# Side-chain swaps in a nanobody against a Neisseriaceae DNA-binding protein

The target was a DNA-binding protein from Neisseriaceae: MKNKNMKKHITDLRNALYNHDLTVASEEDSPAFPAMWTLSHPYFTLPMTIAFYNVNDISVIPLHESFGCYLMEQPEISLYFTKTNRHSWQRDLTVFIKTLMQYIHSTEAKRDKVVRKDI

The starting nanobody, numbered sequentially along its chain: EVQLVESGGGLVEAGGSLRLSCVASGLIKRLALMAWFRQVPGQEREFVSHIIWFKGFTYYADSVKGRFTISRDNAKNAMYLQMNELKPDDTAVYYCAASTLIPSGSTSPEYYEFWGQGTQVTVSS

Folding the sequences together gives this model.
């Protein structure tokens, strides 16, 4: 696995996910595509895949200097970091996690219409 | 599966303008990248422009930068290519393409999962 030595901002993302019980269960990358993270959660079994991309020029900028990412299952749930927006990073990360958790809970509620929980 | 349908091609005089449309349908919720390519018979498909679907970030080939504008309308699930200051060298079949991934370091057609059937653009001198 390449790119395990990620920049502070990618580490911030991983830690923020972990603080909401979302762990990176597998990582995938290739010369043609940026890293992809398959997430797992102890209770939620819905598919959750974060895909990464280069923000300013998909042909040039290394992932660790700037990046974007999105939930493959709903790409509107997305986050990016560049030098231009670095002062809002912590807020943007917080909003991303909040939006992701809202999506997870909403999707789980829809799936529960088929399988009822007693508690 | 995703279906892409282009429209808006035709014959136009050099210096003129044309607007291409691409409407996406099917399992489009996961689309992340949409692009325009063009092809002249006997040549490989050439990258024209792309748009990151959920953020509106755009990128253009040098040959069309400043003349062409890519845009989207998420309500209609449509992508557009406004082509201004057209030249005879812009004559080609234009293809809409889409992917659930955003390829790193490549504007190559092999990284796109879904393709339209193409629309002919002919620029007369």
């Amino acid at each position: 696995m390449k790119n395990k030595n990620m920049k502070k901002h990618i580490t911030d993302l991983r830690n923020a996910l972990y603080n909401h019980d979302l762990t990176v269960a597998s990582e995938e990358d290739s010369p043609a595509f940026p890293a992809m993270w398959t997430l797992s959660h102890p209770y939620f079994t819905l598919p959750m895949t974060i895909a990464f991309y280069n923000v300013n020029d998909i042909s040039v900028i290394p992932l660790h200097e700037s990046f974007g990412c999105y939930l493959m299952e709903q790409p509107e749930i997305s986050l990016y970091f560049t030098k231009t927006n670095r002062h809002s990073w912590q807020r943007d990360l917080t909003v991303f996690i909040k939006t992701l958790m809202q999506y997870i809970h909403s999707t789980e509620a829809k799936r529960d219409k088929v399988v009822r929980k007693d508690i | 599966e995703v279906q892409l349908v282009e429209s808006g091609g035709g014959l136009v005089e050099a210096g003129g303008s044309l607007r291409l449309s691409c409407v996406a349908s099917g399992l489009i919720k996961r689309l992340a990248l949409m692009a325009w390519f063009r092809q002249v018979p006997g040549q490989e498909r050439e990258f024209v422009s792309h748009i990151i679907w959920f953020k509106g970030f755009t990128y253009y080939a040098d040959s069309v930068k400043g003349r062409f504008t890519i845009s989207r309308d998420n309500a209609k699930n449509a992508m557009y290519l406004q082509m201004n200051e057209l030249k005879p060298d812009d004559t080609a079949v234009y293809y809409c393409a889409a992917s659930t991934l955003i390829p790193s370091g490549s504007t190559s057609p092999e990284y796109y999962e879904f393709w339209g059937q193409g629309t002919q653009v002919t620029v007369s001198s």

All structures and outcomes here came from model predictions, and none was measured experimentally.

## Ile102→Met

Ile102→Met, in the binder's CDR3, seemed to diminish predicted affinity sharply. Ile102 had rested against Tyr53 and Tyr70, aromatic residues on the target's strands. With methionine, the complex could not be modelled reliably. Methionine is also hydrophobic, but it is longer, unbranched and more flexible, so the site may have needed a particular shape. The starting sequence remained the working design.

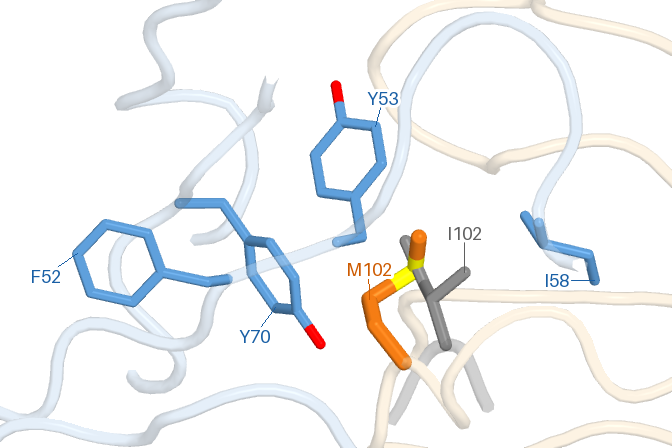
Ile102→Met laid onto the earlier pose near target Tyr53, Ile58 and Tyr70, with the old side chain gray, the new one orange and target residues blue. Only one of the repeated predictions is pictured each time, with dashes for its possible hydrogen bonds; the text follows the consensus of the predictions, so the two can differ.

## Ile102→Val

Given Ile102→Val, the candidate was expected to fall short of the working design in binding the target. Valine still met the target's Tyr53 but no longer packed against Tyr70. It keeps isoleucine's branch near the backbone and is one carbon shorter, which suggested that the extra reach mattered. The swap was dropped.

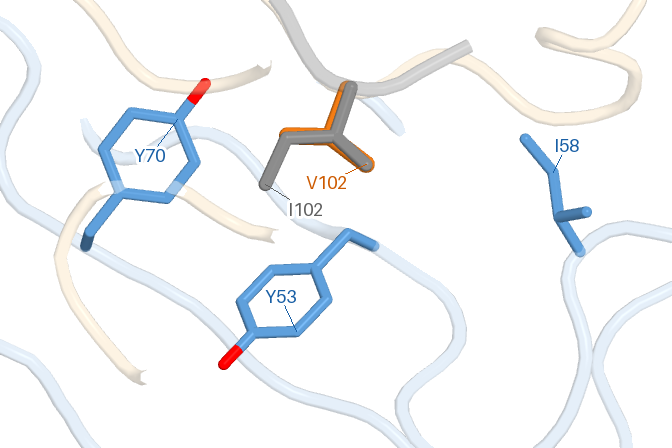
Ile102→Val with target Tyr53, Ile58 and Tyr70.

## Ile102→Trp

Ile102→Trp made predicted binding much weaker and was discarded. No trustworthy pose emerged to replace isoleucine's packing on the target's Tyr53 and Tyr70. An indole ring can stack well with tyrosines, but only if it has room. Together with methionine and valine, this pointed to a snug site fitted to isoleucine's size and branching.

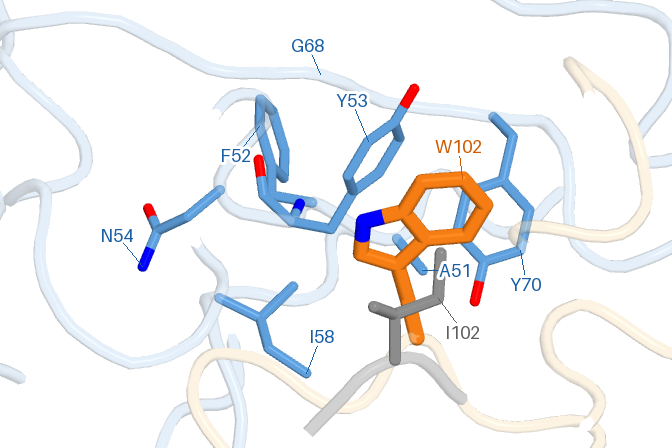
Ile102→Trp laid onto the earlier pose, with target residues including Tyr53, Asn54, Ile58 and Tyr70.

## Lys55→Ile and Ser106→Thr

Carrying Lys55→Ile in CDR2 and Ser106→Thr in CDR3, the binder improved on the working design in predicted binding. Lys55 had lain against the target's Tyr80, and isoleucine kept that contact while also reaching Tyr53. A branched hydrocarbon plausibly suited these rings better than a flexible, charged chain.

Ser106 had only grazed the target's Ile58, and threonine grazed Ser59 as well. Neither swap was tested alone, so the gain belonged to the pair. Both entered the working design.

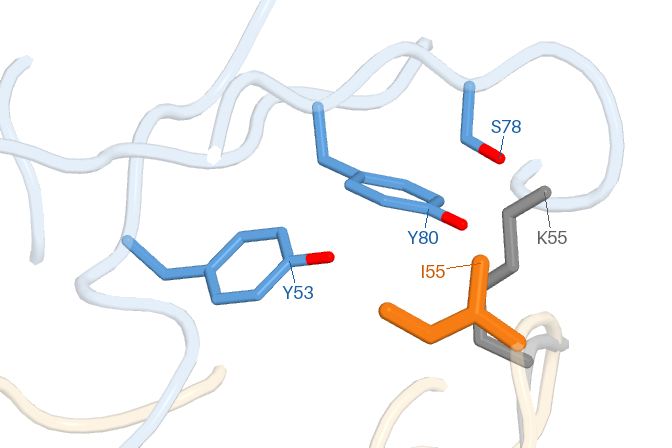
Lys55→Ile with target Tyr53, Ser78 and Tyr80.

## Phe54→Tyr

Introducing Phe54→Tyr in CDR2 was predicted to lower binding to the target steeply. The phenylalanine had nestled among the target's Tyr53, Tyr70, Pro75 and Ser78, whereas the tyrosine candidate could not be placed with confidence. Tyrosine adds only a hydroxyl, but in an enclosed spot that group needs both space and a hydrogen-bond partner. It may have lacked either one. Phe54 stayed.

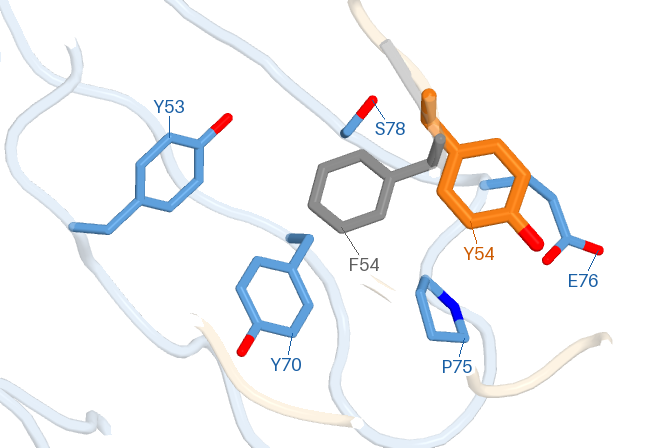
Phe54→Tyr with target Tyr53, Tyr70, Pro75, Glu76 and Ser78.

## Arg30→Lys

Arg30→Lys, in CDR1, seemed to enhance predicted affinity. Arginine had been lying against the target's Glu73, and lysine did the same, while the binder's Phe54 gained contact with Glu76. The swap kept a positive charge beside an acidic loop and made the side chain slimmer. That may have let nearby residues settle better, although the contacts at position 30 itself did not explain the gain. Lys30 was carried forward.

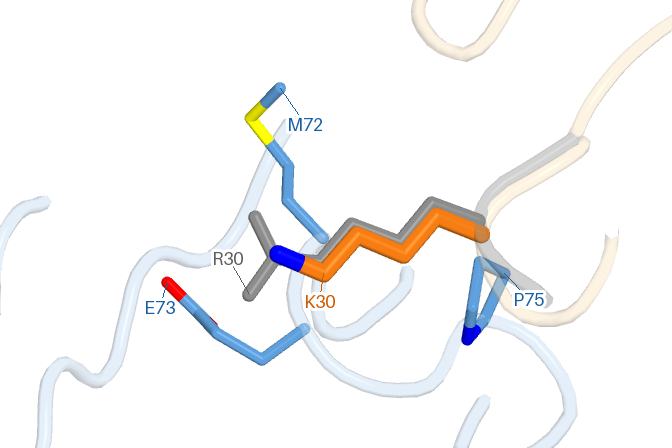
Arg30→Lys with target Met72, Glu73 and Pro75.

## Gly105→Ser

Given Gly105→Ser in CDR3, the candidate was expected to roughly equal the working design in binding. Gly105 had made a backbone-to-backbone hydrogen bond with the target's Ile58. Serine held no lasting contact, and the pose shifted. The binder's Ile102 and Thr106 also lost their hold on Ile58, and its Ile55 left Tyr80.

In exchange, the binder's Leu101 packed against the target's Phe33, and its Ser104 hydrogen-bonded to the backbone of target Ala32 and Phe33. Glycine permits backbone shapes that serine disfavors, so the loop may have traded one arrangement for a comparable one. The working design kept Gly105.

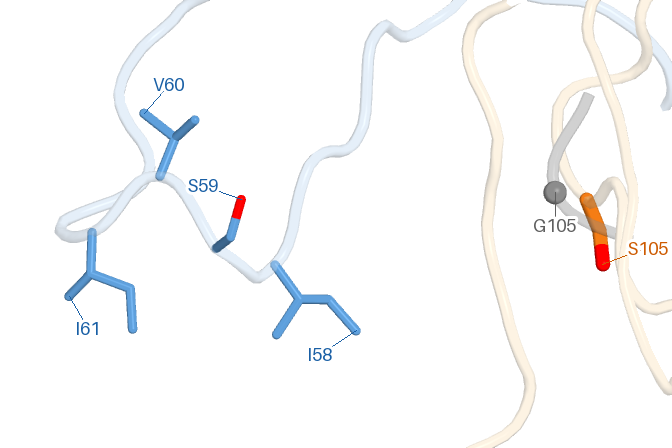
Gly105→Ser with target Ile58, Ser59, Val60 and Ile61.

## Phe54→Asn

Phe54→Asn made modelled binding far weaker. The ring had been touching the target's Tyr53, Tyr70, Pro75, Glu76 and Ser78, and without it no dependable pose was found. A small polar amide probably could not fill the same space. Since tyrosine had also fared badly, the site appeared to favor a ring with no polar group. Phe54 was retained.

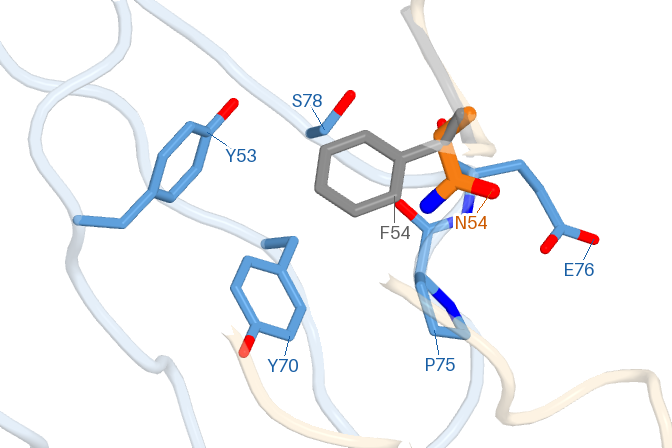
Phe54→Asn laid onto the earlier pose, with target Tyr53, Tyr70, Pro75, Glu76 and Ser78.

## Thr107→Arg

Carrying Thr107→Arg in CDR3, the binder was predicted to bind better than the working design. Threonine had only brushed the target's Ile58 and Ser59. Arginine packed against both, hydrogen-bonded to Ser59 and formed a salt bridge with Asp57.

Its long stem and charged tip matched a loop offering hydrophobic, polar and acidic groups side by side. Those gains apparently outweighed the loss of the contact between the binder's Phe54 and the target's Glu76. Arg107 joined the working design.

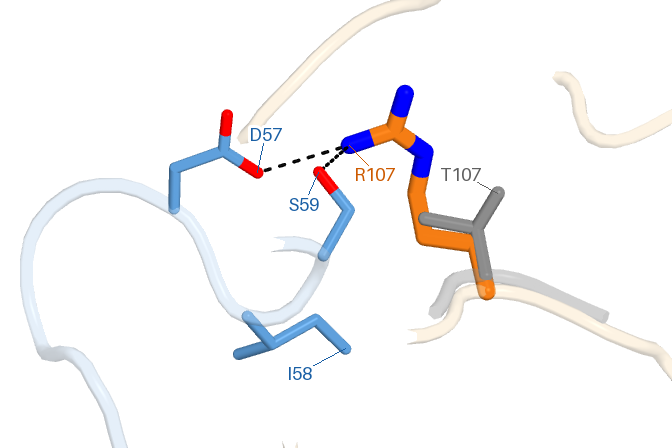
Thr107→Arg with target Asp57, Ile58 and Ser59.

## Leu31→Ile and Arg107→Thr

Introducing Leu31→Ile in CDR1 together with Arg107→Thr was expected to lower binding. Position 31 only skimmed the target's Pro75 with either side chain. Threonine at 107 gave up the salt bridge to Asp57 and the hydrogen bond to Ser59, leaving a faint touch on Ile58. Undoing the previous gain was the likelier cause, though Leu31→Ile was never tested separately. Neither swap was kept.

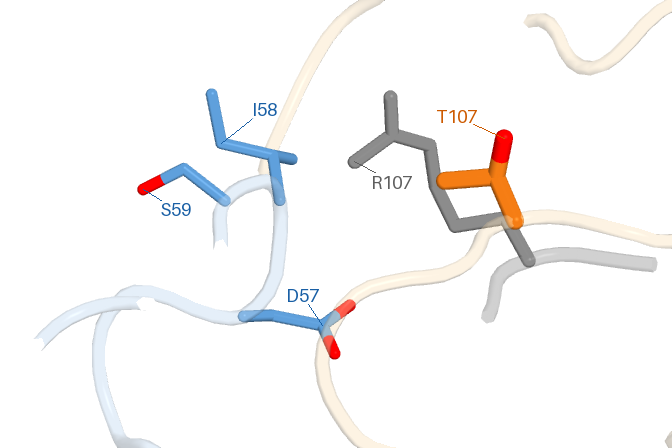
Arg107→Thr with target Asp57, Ile58 and Ser59.

## Lys30→Trp

Lys30→Trp seemed to diminish predicted affinity greatly. Tryptophan still lay against the target's Glu73 and even added a hydrogen bond to its backbone. Over in CDR3, however, Gly105 lost its backbone bond to the target's Ile58, and Arg107 stopped packing on that residue.

A bulky, neutral ring may have suited this acidic edge poorly and disturbed the seating of the whole binder. A new local bond was no guarantee of a better interface, and Lys30 stayed.

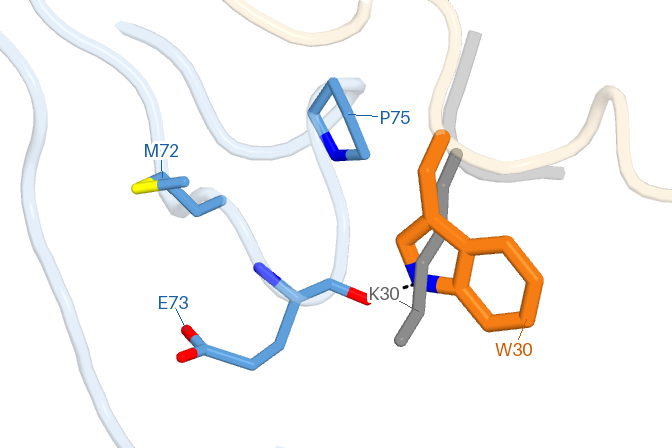
Lys30→Trp with target Met72, Glu73 and Pro75.

## Ile28→Thr and Arg107→Thr

Given Ile28→Thr in CDR1 and Arg107→Thr, the candidate was expected to bind less well than the working design. Position 28 had no stable target contact before or after, while position 107 lost its grip on Asp57, Ile58 and Ser59.

The pose also moved. The binder's Lys30 left Glu73 for Gln74, Pro75 and a salt bridge with Glu76, while its His50 came off Ile58 and its Ile55 came off Tyr80. Losing arginine probably contributed, but this candidate could not separate the two swaps. Both were set aside.

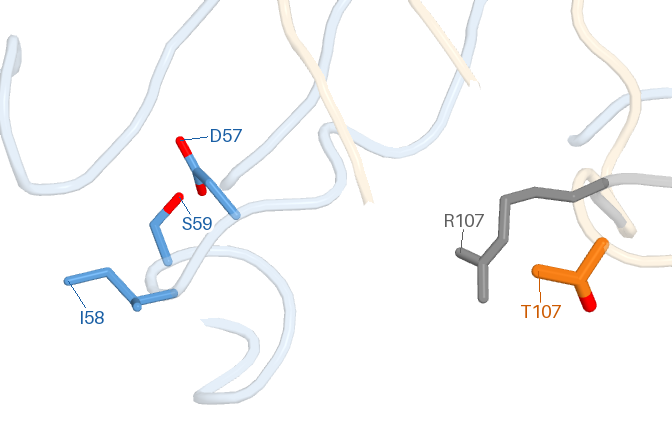
Arg107→Thr in the candidate also carrying Ile28→Thr, with target Asp57, Ile58 and Ser59.

## Ile102→Pro

Ile102→Pro made predicted binding much weaker. In the working design, Ile102 packed against the target's Tyr53, Ile58 and Tyr70, and its backbone hydrogen-bonded to Tyr70. The proline candidate gave no credible pose. Proline has less reach, restricts the backbone and lacks an amide hydrogen, so it could have upset both the packing and the bond. Ile102 remained.

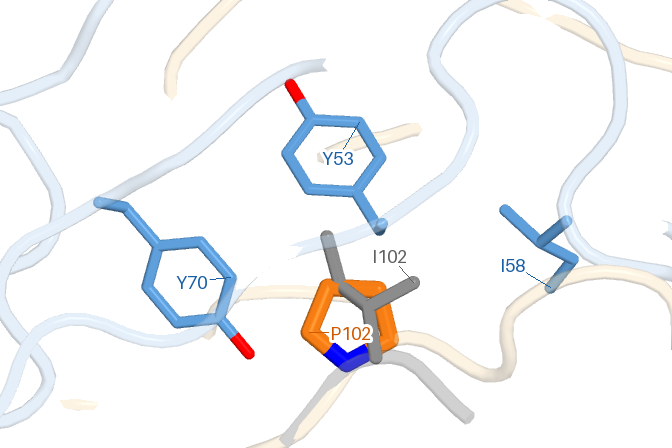
Ile102→Pro laid onto the earlier pose, with target Tyr53, Ile58 and Tyr70.

## Leu101→Phe

Carrying Leu101→Phe in CDR3, the binder was essentially unchanged in predicted binding. Leucine had packed against the target's Met72, whereas phenylalanine made only glancing contact with Met72 and Tyr70. Elsewhere, the binder's Leu33 gained packing on the target's Ile58. Position 101 appeared more forgiving than its neighbor at 102, but the ring offered no clear advantage and leucine was kept.

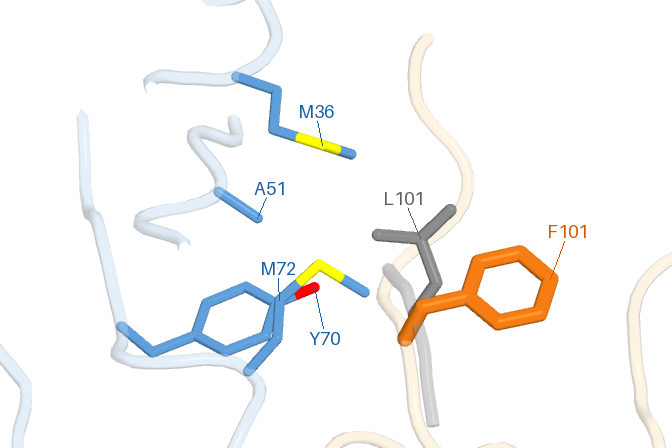
Leu101→Phe with target Met36, Ala51, Tyr70 and Met72.

## Ile28→Thr

Introducing Ile28→Thr alone was predicted to lower binding substantially. Neither side chain touched the target consistently, yet other contacts changed. The binder's Lys30 moved from Glu73 to Pro75 and a salt bridge with Glu76, and its Leu101 picked up Phe33. Meanwhile, Gly105 lost its backbone bond to the target's Ile58, and Arg107 lost its salt bridge to Asp57.

Ile28 may have supported the shape of CDR1 from within, so that a smaller, polar replacement altered how the binder sat. The contacts did not explain why the drop was larger here than when Arg107→Thr accompanied it. The swap was not adopted.

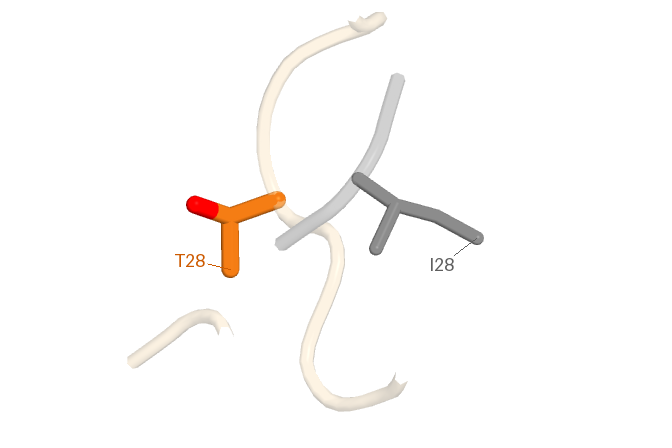
Ile28→Thr with the old binder laid onto the new pose and no target residue close enough to be drawn.

## What this target wants from a binder

The best design overall carried Arg30→Lys, Lys55→Ile, Ser106→Thr and Thr107→Arg. It was predicted to bind far better than the starting nanobody, with a confidently modelled interface.

Its sequence was: EVQLVESGGGLVEAGGSLRLSCVASGLIKKLALMAWFRQVPGQEREFVSHIIWFIGFTYYADSVKGRFTISRDNAKNAMYLQMNELKPDDTAVYYCAASTLIPSGTRSPEYYEFWGQGTQVTVSS

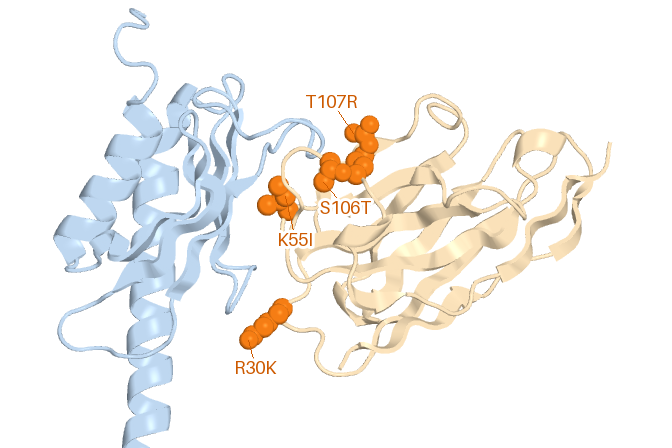
The whole final complex, with the target pale blue, the binder pale orange and side chains differing from the start shown as orange spheres.

The predictions favored closely fitted hydrophobic side chains over the target's Tyr53, Tyr70 and Tyr80. The binder's Phe54 and Ile102 were central, and every replacement tried at either position scored below them. Ile55 fitted the same theme, although it was only introduced alongside Thr106. The binder's Ala32, Ile52 and Phe57 also covered these rings but were never varied.

At the edges, the predictions favored positive side chains: Lys30 beside the target's Glu73, and Arg107 reaching Asp57 and Ser59. Gly105 and Thr106 bonded through their backbones to the target's Ile58, though serine at 105 was tolerated, as was phenylalanine at 101.

The changes to avoid, by these predictions, were polar groups at 54, a different size or shape at 102, a bulky ring at 30 and a return to threonine at 107. They also favored keeping Ile28, even though it made no steady contact with the target.